The target was dynein light chain from Trichinella.

Its sequence: MSDHLEKFEKSLSEKYSRNVVILCQEMPNRYVALAVHVAAKGINRELPMEKIVDRIVEACTRAKGHSHWNCIAAPRFGFDVSYAEEYMLQFKIDNHSFLLFRTKEKCGNGEEE

The starting nanobody, numbered sequentially rather than by an antibody scheme: QVQLVETGGGLVQAGGSLRLSCAASGRSLSSYNIAWFRQAPGTEREFVALILTNGIKIYADSVKGRFVISRDNDKNMAYLQMNSLKSEDTAIYYCGAIDSGIRRIVLSSGGISYWGQGTQVTVSS

Computed backbone of the complex, before any changes:
Amino acid sequence: MSDHLEKFEKSLSEKYSRNVVILCQEMPNRYVALAVHVAAKGINRELPMEKIVDRIVEACTRAKGHSHWNCIAAPRFGFDVSYAEEYMLQFKIDNHSFLLFRTKEKCGNGEEE
Amino acid sequence: QVQLVETGGGLVQAGGSLRLSCAASGRSLSSYNIAWFRQAPGTEREFVALILTNGIKIYADSVKGRFVISRDNDKNMAYLQMNSLKSEDTAIYYCGAIDSGIRRIVLSSGGISYWGQGTQVTVSS
């Protein structure tokens, strides 16, 4: 883990008083900070996980309005993904695992070119 | 609306392999994310594997490297190839379909739109 990522991860953990672990980051730090903020606040408020994933998607969509954002959560479980090519963030807050990623528009005439 | 039927369960020795199949009818599987869950006696259903409509595959840590999820949309089938089986893999395995797209998925039993009836997998030592 790079020194910059480790410091960033530690600062997030301290800010929210939770164990934040960044497992895979292929997006700018500002989106990571946004996603972690929304997730941590939702966890602190004890929102249903469905609401938390909705809020993450909504926040990222507002920040990057022409992107299609997706969030998958696995309460109390870890998971691994076989995916490499789009904006992707895999993180944990305590025992809550999250995968956030951007997809290209799948439907429509532009799919596959 | 979609009906799912699992097959391929059975008794197998530890270290062995099995391939589970999930046959869909009523609707095409191509528009669904497909998941496998399992349930051992006295436990809640737990997530095993997921394949999204865009082909992304997600695995529980406990099966990563041993199990492979796949789908064949032309045959309206999904599969779970299970290798290097352990006694801890003994459970009823369920195929599930998620019809809400890929934007927001929670990998719990409540996040699944349609379930199959399950197929028993028993791993003996």

Every structure and every verdict on binding here was computed, and none was measured.

The first variant changed the nanobody by p.Leu50Gly, p.Arg103Ser and p.Val106Trp. Leu50, in CDR2, had grazed target Ile72. In CDR3, Arg103 had shared a backbone hydrogen bond with target Cys71, and Val106 had rested against target Met49, Glu50 and Pro75. Computed binding went down sharply. No reliable pose emerged, so although tryptophan may have been too bulky, no single mutation could be blamed.

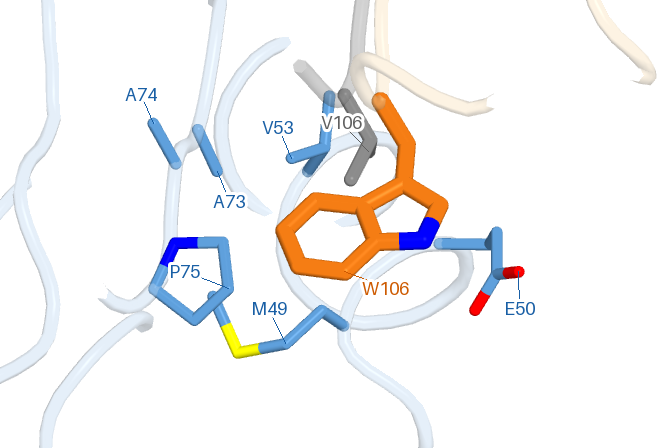
Binder p.Val106Trp, with the old side chain in gray and the new in orange, beside target Met49, Glu50 and Pro75 in blue. In every panel, a dashed line is a polar contact in that particular model; the discussion ignores those that don't recur across predictions.

Next came p.Ile56Leu, p.Ile58Val and p.Tyr59Asp, all in CDR2. Ile56 had touched target Tyr83 and Phe101, Ile58 had touched target Ile72 and Phe79, and Tyr59 had paired its backbone with target Asp80. The modelled interface improved, and this variant became the parent sequence. Leu56 now met target Val81 and Phe101, Val58 kept Phe79, and Asp59 only brushed the surface. The aliphatic pair may have fitted better, but the mutations' contributions could not be separated.

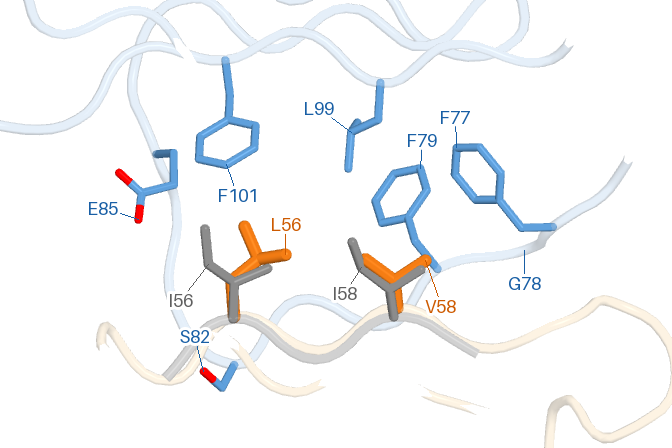
Binder p.Ile58Val and p.Ile56Leu near target Phe79, Ser82, Leu99 and Phe101.

That parent then received p.Leu50Asn, p.Gly55Tyr and p.Leu107His. In CDR2, Leu50 and Gly55 had only skimmed target Ile72 and Ser82, respectively. Leu107, in CDR3, had lain against target Ile72 and Ala74, its backbone bonded to that of Ala73. The modelled interface deteriorated badly, leaving no trustworthy pose. Putting polar groups beside the hydrophobic Ile72 was one plausible cause.

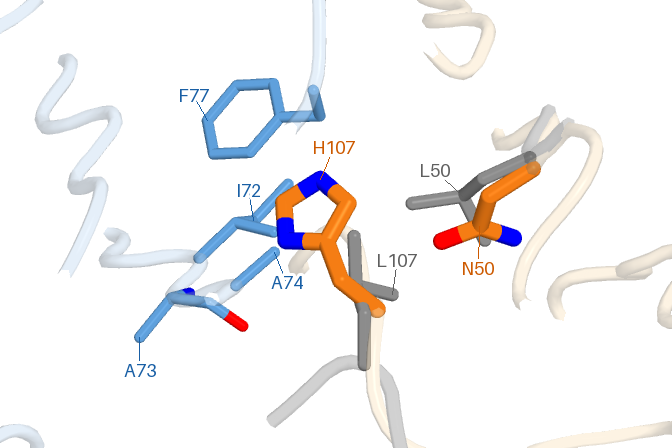
Binder p.Leu107His and p.Leu50Asn, laid onto the parent's pose, with target Ile72, Ala74 and Phe77.

Another variant paired p.Leu52Gly with p.Leu107Tyr. Leu52 had reached from CDR2 to target Ile72 and Phe101, sharing Ile72 with binder Leu107. Computed binding fell steeply, and the nanobody could not be placed with confidence. Glycine may have left a hollow, or tyrosine may have crowded its site.

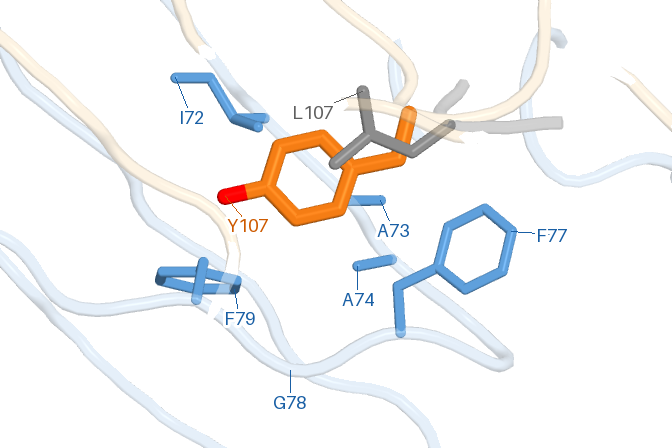
Binder p.Leu107Tyr among target Ile72, Ala74, Phe77 and Phe79.

What about p.Asn54Glu, p.Leu56Asn and p.Leu107Trp? Asn54, in CDR2, had hydrogen-bonded to target Glu85, while Leu56 had covered target Val81 and Phe101, and Leu107 target Ile72 and Ala74. The result was a large drop in computed binding, again without a dependable pose. Repulsion between glutamates, lost hydrophobic contact and an oversized ring were all candidates.

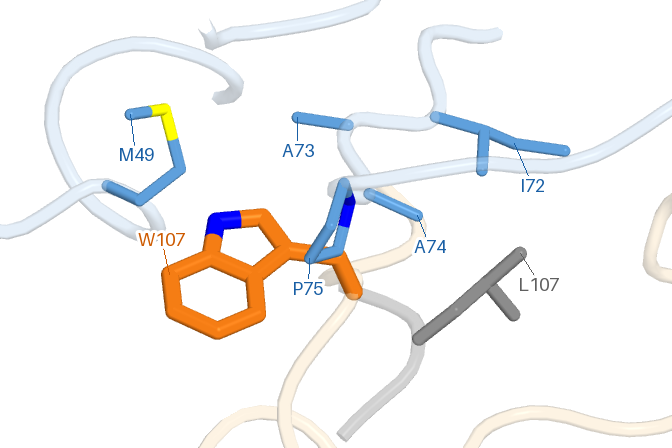
Binder p.Leu107Trp with target Met49, Ile72, Ala74 and Pro75.

The single mutation p.Arg103Gln replaced a CDR3 residue whose contact had been a main-chain hydrogen bond to target Cys71. Computed binding stayed about level, and the parent sequence was retained. Glutamine made the same bond, which suggested that the backbone mattered more here than the positive charge.

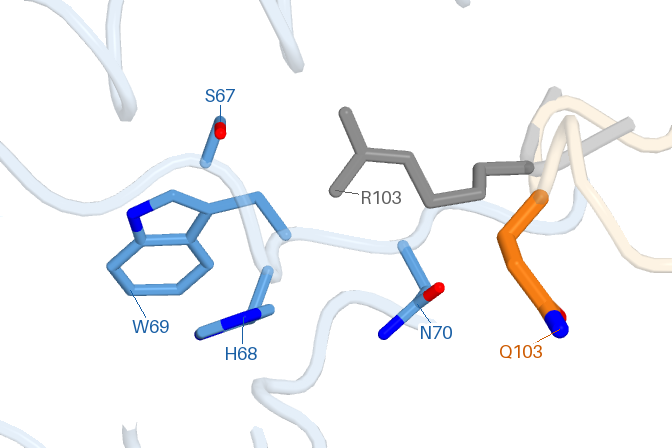
Binder p.Arg103Gln beside target His68, Trp69 and Asn70.

Then p.Leu107Val, on its own, shortened the side chain that had contacted target Ile72 and Ala74. The modelled interface deteriorated greatly. Valine kept Ala74 and the backbone bond to target Ala73 but lost Ile72, and a new contact between binder Val106 and target Val53 did not compensate. With the backbone pairing intact, the likely difference was leucine's reach and shape.

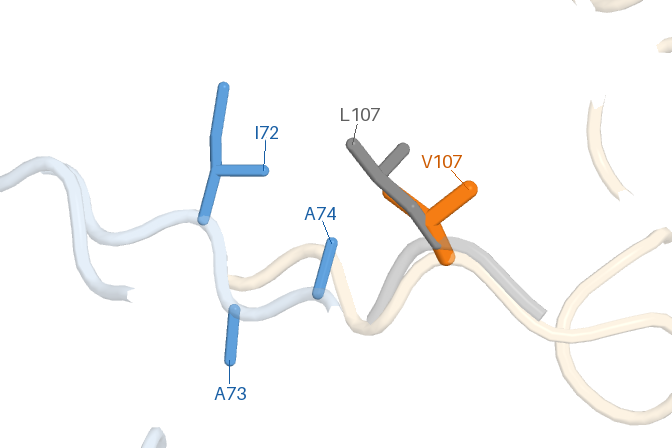
Binder p.Leu107Val against target Ile72, Ala73 and Ala74.

The following variant combined p.Asn54Trp, at the hydrogen-bond partner of target Glu85, with p.Leu107Ile, over target Ile72 and Ala74. Computed binding went far down. Trp54 leaned on target Glu85 and Phe101 without the hydrogen bond, and Ile107 traded Ala74 for target Phe77. Binder Leu56 lost Phe101, while binder Arg103 gained target His68 and Asn70. Either the missing polar bond or isoleucine's branching near the backbone could have been responsible.

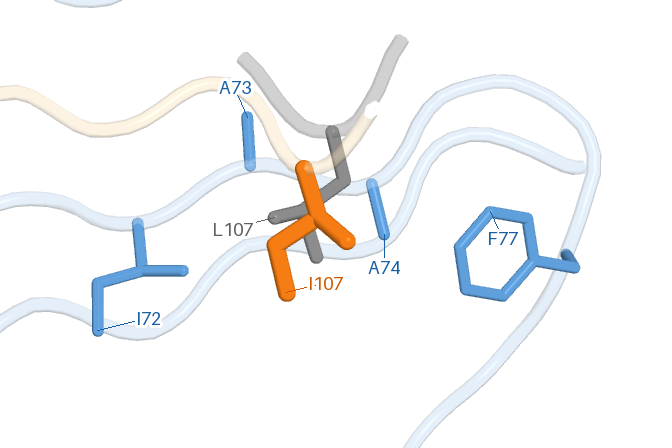
Binder p.Leu107Ile with target Ile72, Ala74 and Phe77.

Both loops changed with p.Leu52Phe, p.Gly55Tyr and p.Ile105Val. Leu52 had contacted target Ile72 and Phe101, and Gly55 had just reached target Ser82. Ile105 had pressed on Ile72 while bonding to the backbone of target Cys71 and Ala73. A severe deterioration of the modelled interface followed. Phe52 kept the same partners and Tyr55 stayed peripheral, whereas Val105 held its backbone bonds but let go of Ile72. That loss was a reasonable suspect, though so was the added aromatic bulk.

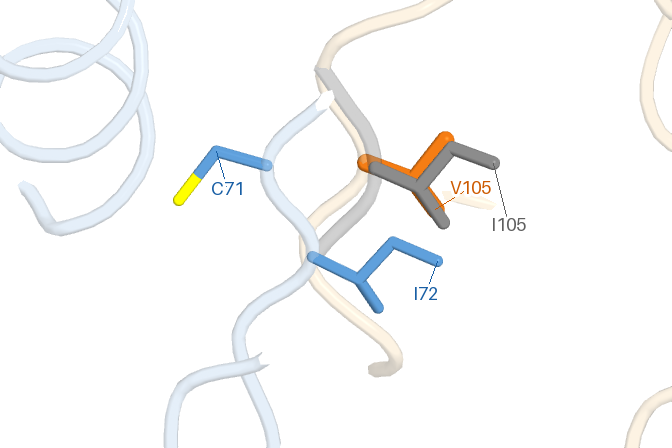
Binder p.Ile105Val next to target Cys71 and Ile72.

The set p.Leu52Asn, p.Val58Thr and p.Ile105Val altered residues that had together covered target Ile72, Phe79 and Phe101. Computed binding dropped heavily. There was no credible pose to inspect, but more polar or shorter side chains probably matched this hydrophobic patch poorly.

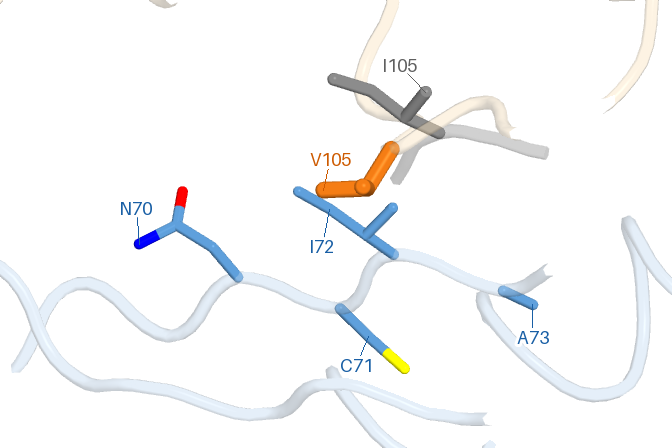
Binder p.Ile105Val, laid onto the parent's pose, along target Asn70, Cys71, Ile72 and Ala73.

With p.Arg104Thr, CDR3 gave up an arginine that had lain along Val53, Asp54 and Val57 of a target helix, forming a salt bridge with Asp54. Computed binding went up, making this the new parent sequence. Threonine kept both valines and hydrogen-bonded to Asp54, while binder Val106 gained target Val53 and binder Leu107 gained target Phe79. Its compact side chain, offering a methyl and a hydroxyl, may have let the loop settle closer.

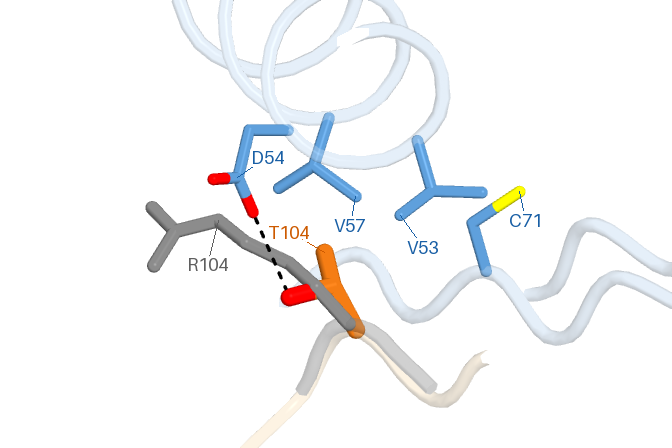
Binder p.Arg104Thr facing target Val53, Asp54 and Val57.

Onto that sequence went p.Lys57Ser and p.Ser108Arg. Lys57, in CDR2, had held target Ser82 through backbone hydrogen bonding, and Ser108, in CDR3, had scarcely met target Glu50. The modelled interface improved, and both mutations entered the parent sequence. Ser57 added a side-chain hydrogen bond to Ser82, and Arg108 formed a salt bridge with Glu50, although binder Leu56 lost touch with target Leu99. Either new polar contact could have supplied the gain.

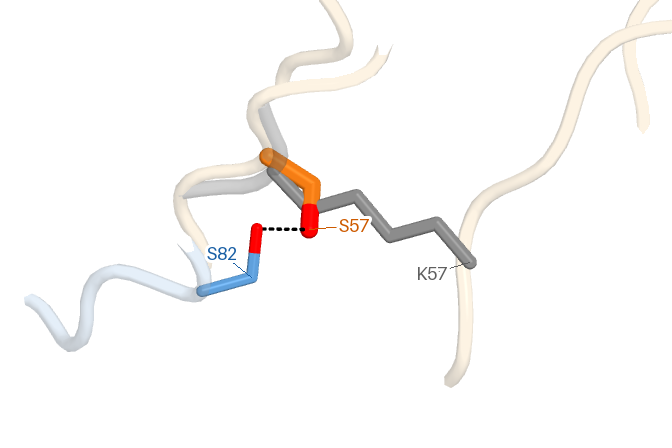
Binder p.Lys57Ser beside target Ser82.

The next variant carried p.Ser57Tyr and p.Thr104Leu. The old hydroxyls had bonded to target Ser82 and Asp54, respectively, with Thr104 also touching target Val53 and Val57. Computed binding went down a long way. Both larger residues stayed in contact but lost the side-chain hydrogen bonds, and binder Arg103 lost a bond it had been making to target His68. Plain packing was apparently a poor substitute for these polar contacts.

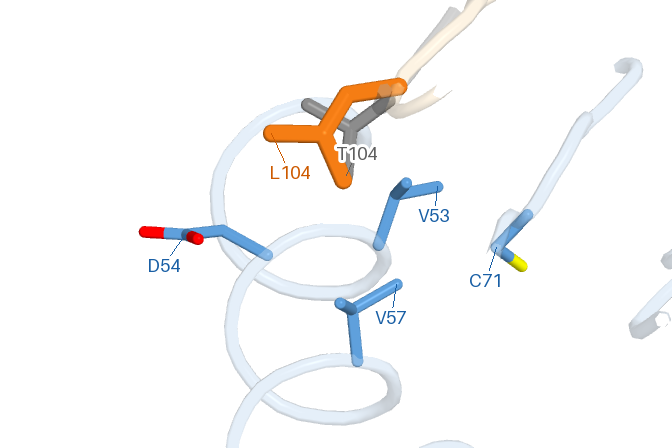
Binder p.Thr104Leu with target Val53, Asp54 and Val57.

Then p.Leu56Phe came with p.Thr104Asn. In this parent, Leu56 had sat against target Val81 and Tyr83, and Thr104 against the target helix around Asp54. The modelled interface deteriorated sharply. Yet Phe56 added target Glu85, Leu99 and Phe101, and Asn104 preserved the hydrogen bond to Asp54. The contacts did not explain this result: touching more of the target was no guarantee of a better prediction.

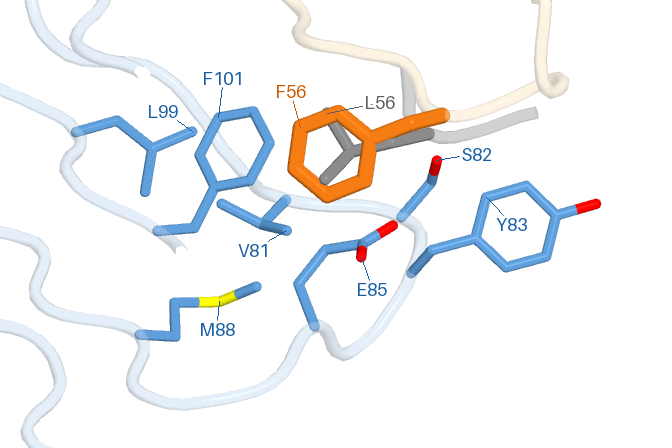
Binder p.Leu56Phe among target Val81, Tyr83, Glu85, Leu99 and Phe101.

Another combination was p.Asp59Tyr, p.Val106Ile and p.Leu107Ile. Asp59 had by now paired its backbone with target Asp80. Val106 had touched target Met49, Glu50, Val53 and Pro75, and Leu107 target Ile72, Ala74 and Phe79. Computed binding fell by a wide margin. Tyr59 and Ile106 kept their partners, but Ile107 exchanged Phe79 for target Phe77. Binder Leu56 also lost target Val81, and binder Asp61 and Arg103 lost hydrogen bonds to target Gly78 and His68. Such scattered losses suggested a shifted fit, possibly starting at position 107.

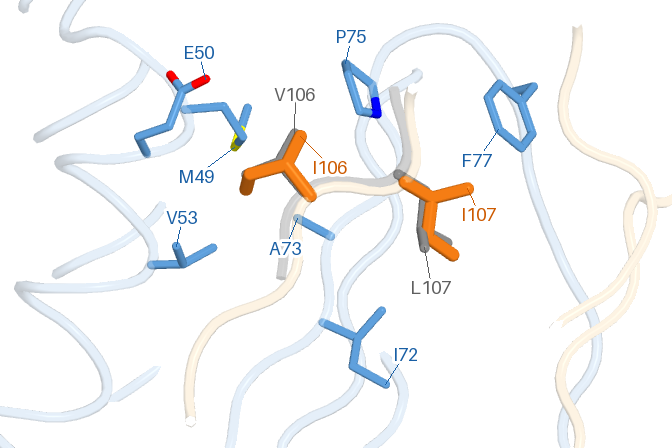
Binder p.Leu107Ile and p.Val106Ile near target Met49, Val53, Ile72, Pro75 and Phe77.

Each loop received a tyrosine through p.Gly55Tyr and p.Arg103Tyr. Gly55 had lain at the edge of target Ser82. Arg103 had contacted target His68 and Asn70, hydrogen-bonding to His68 and to the backbone of target Cys71. Computed binding went down. Tyr55 made only glancing contact, while Tyr103 kept Asn70 and Cys71 but swapped His68 for target Val57, and binder Leu107 gained target Phe77. Losing His68 may have mattered, but since glutamine had earlier been tolerated at 103, replacing the flexible glycine was also a plausible cause.

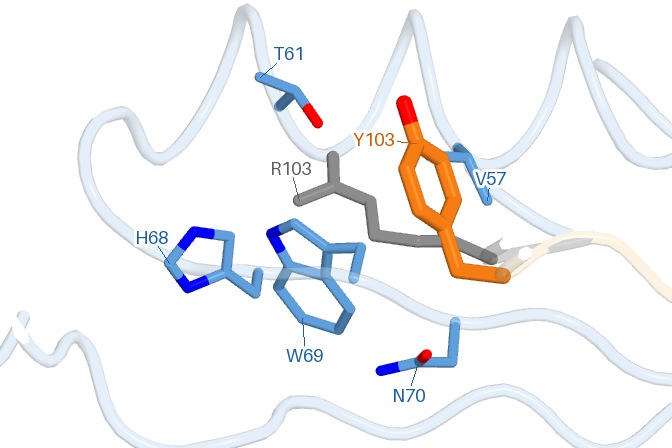
Binder p.Arg103Tyr beside target Val57, His68 and Asn70.

The mutation p.Ser57Pro replaced a serine that had bonded to target Ser82 through both main chain and side chain. The modelled interface deteriorated. Proline merely brushed target Asp80, Val81 and Ser82, with the hydrogen bonds gone, most likely because it has neither an amide hydrogen nor a hydroxyl to offer.

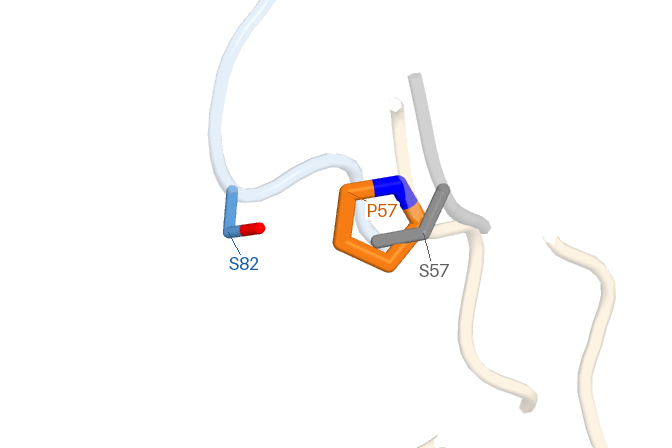
Binder p.Ser57Pro next to target Ser82.

In CDR3, p.Thr104Pro replaced the threonine that had touched target Val53 and Val57 and bonded to Asp54. Computed binding went down steeply. Proline rested on Val53 and Asp54 but lost Val57 and the hydrogen bond. Farther off, binder Phe47 lost target Phe77, binder Ser57 lost part of its bonding to target Ser82, and binder Asp61 switched from main chain to side chain in bonding to target Gly78. The rigid ring may have distorted the loop and shifted the whole nanobody.

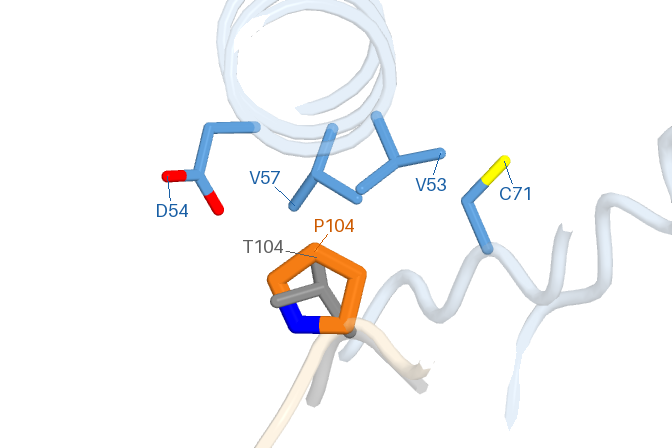
Binder p.Thr104Pro facing target Val53, Asp54 and Val57.

The best design overall therefore carried p.Ile56Leu, p.Lys57Ser, p.Ile58Val, p.Tyr59Asp, p.Arg104Thr and p.Ser108Arg. Its computed binding was far above that of the starting nanobody, and its interface was predicted with confidence.

Its sequence: QVQLVETGGGLVQAGGSLRLSCAASGRSLSSYNIAWFRQAPGTEREFVALILTNGLSVDADSVKGRFVISRDNDKNMAYLQMNSLKSEDTAIYYCGAIDSGIRTIVLRSGGISYWGQGTQVTVSS

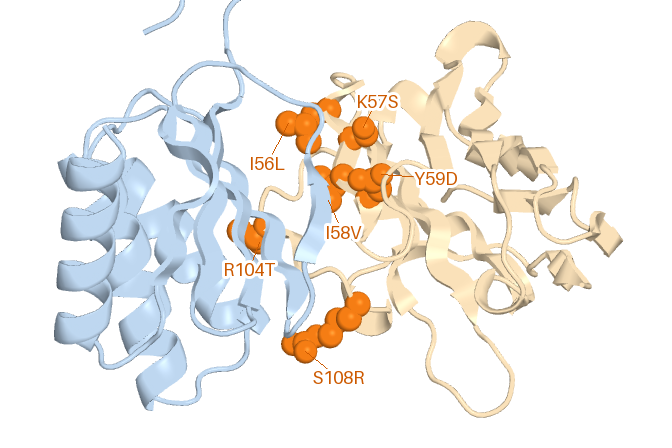
The whole final complex, with the target in pale blue, the binder in pale orange and the side chains that differ from the start as orange spheres.

So what did this target want from a binder? The predictions favored backbone pairing from both loops. In CDR3, Arg103, Ile105 and Leu107 paired with target Cys71 and Ala73. In CDR2 and the adjoining framework, Ser57, Asp59 and Asp61 paired with target Ser82, Asp80 and Gly78, supported by a salt bridge from binder Lys64 to Asp80.

Over the target's hydrophobic surface, including Ile72, Phe79, Val81 and Phe101, they favored aliphatic binder residues: leucine at 52, 56 and 107, valine at 58 and isoleucine at 105, with Val106 against target Met49 and Pro75. The case was clearest for Leu107, where valine alone was very costly and every variant with a replacement fared far worse.

At the polar edges, the preferred design had a small threonine at 104 facing target Asp54, together with serine at 57 for target Ser82 and arginine at 108 for target Glu50, the latter two introduced only as a pair. Binder position 103 tolerated glutamine in an earlier parent. The predictions argued against proline at 57 or 104 and, less certainly because those mutations came in groups, against replacing the aliphatic residues with glycine, polar side chains or large aromatic rings.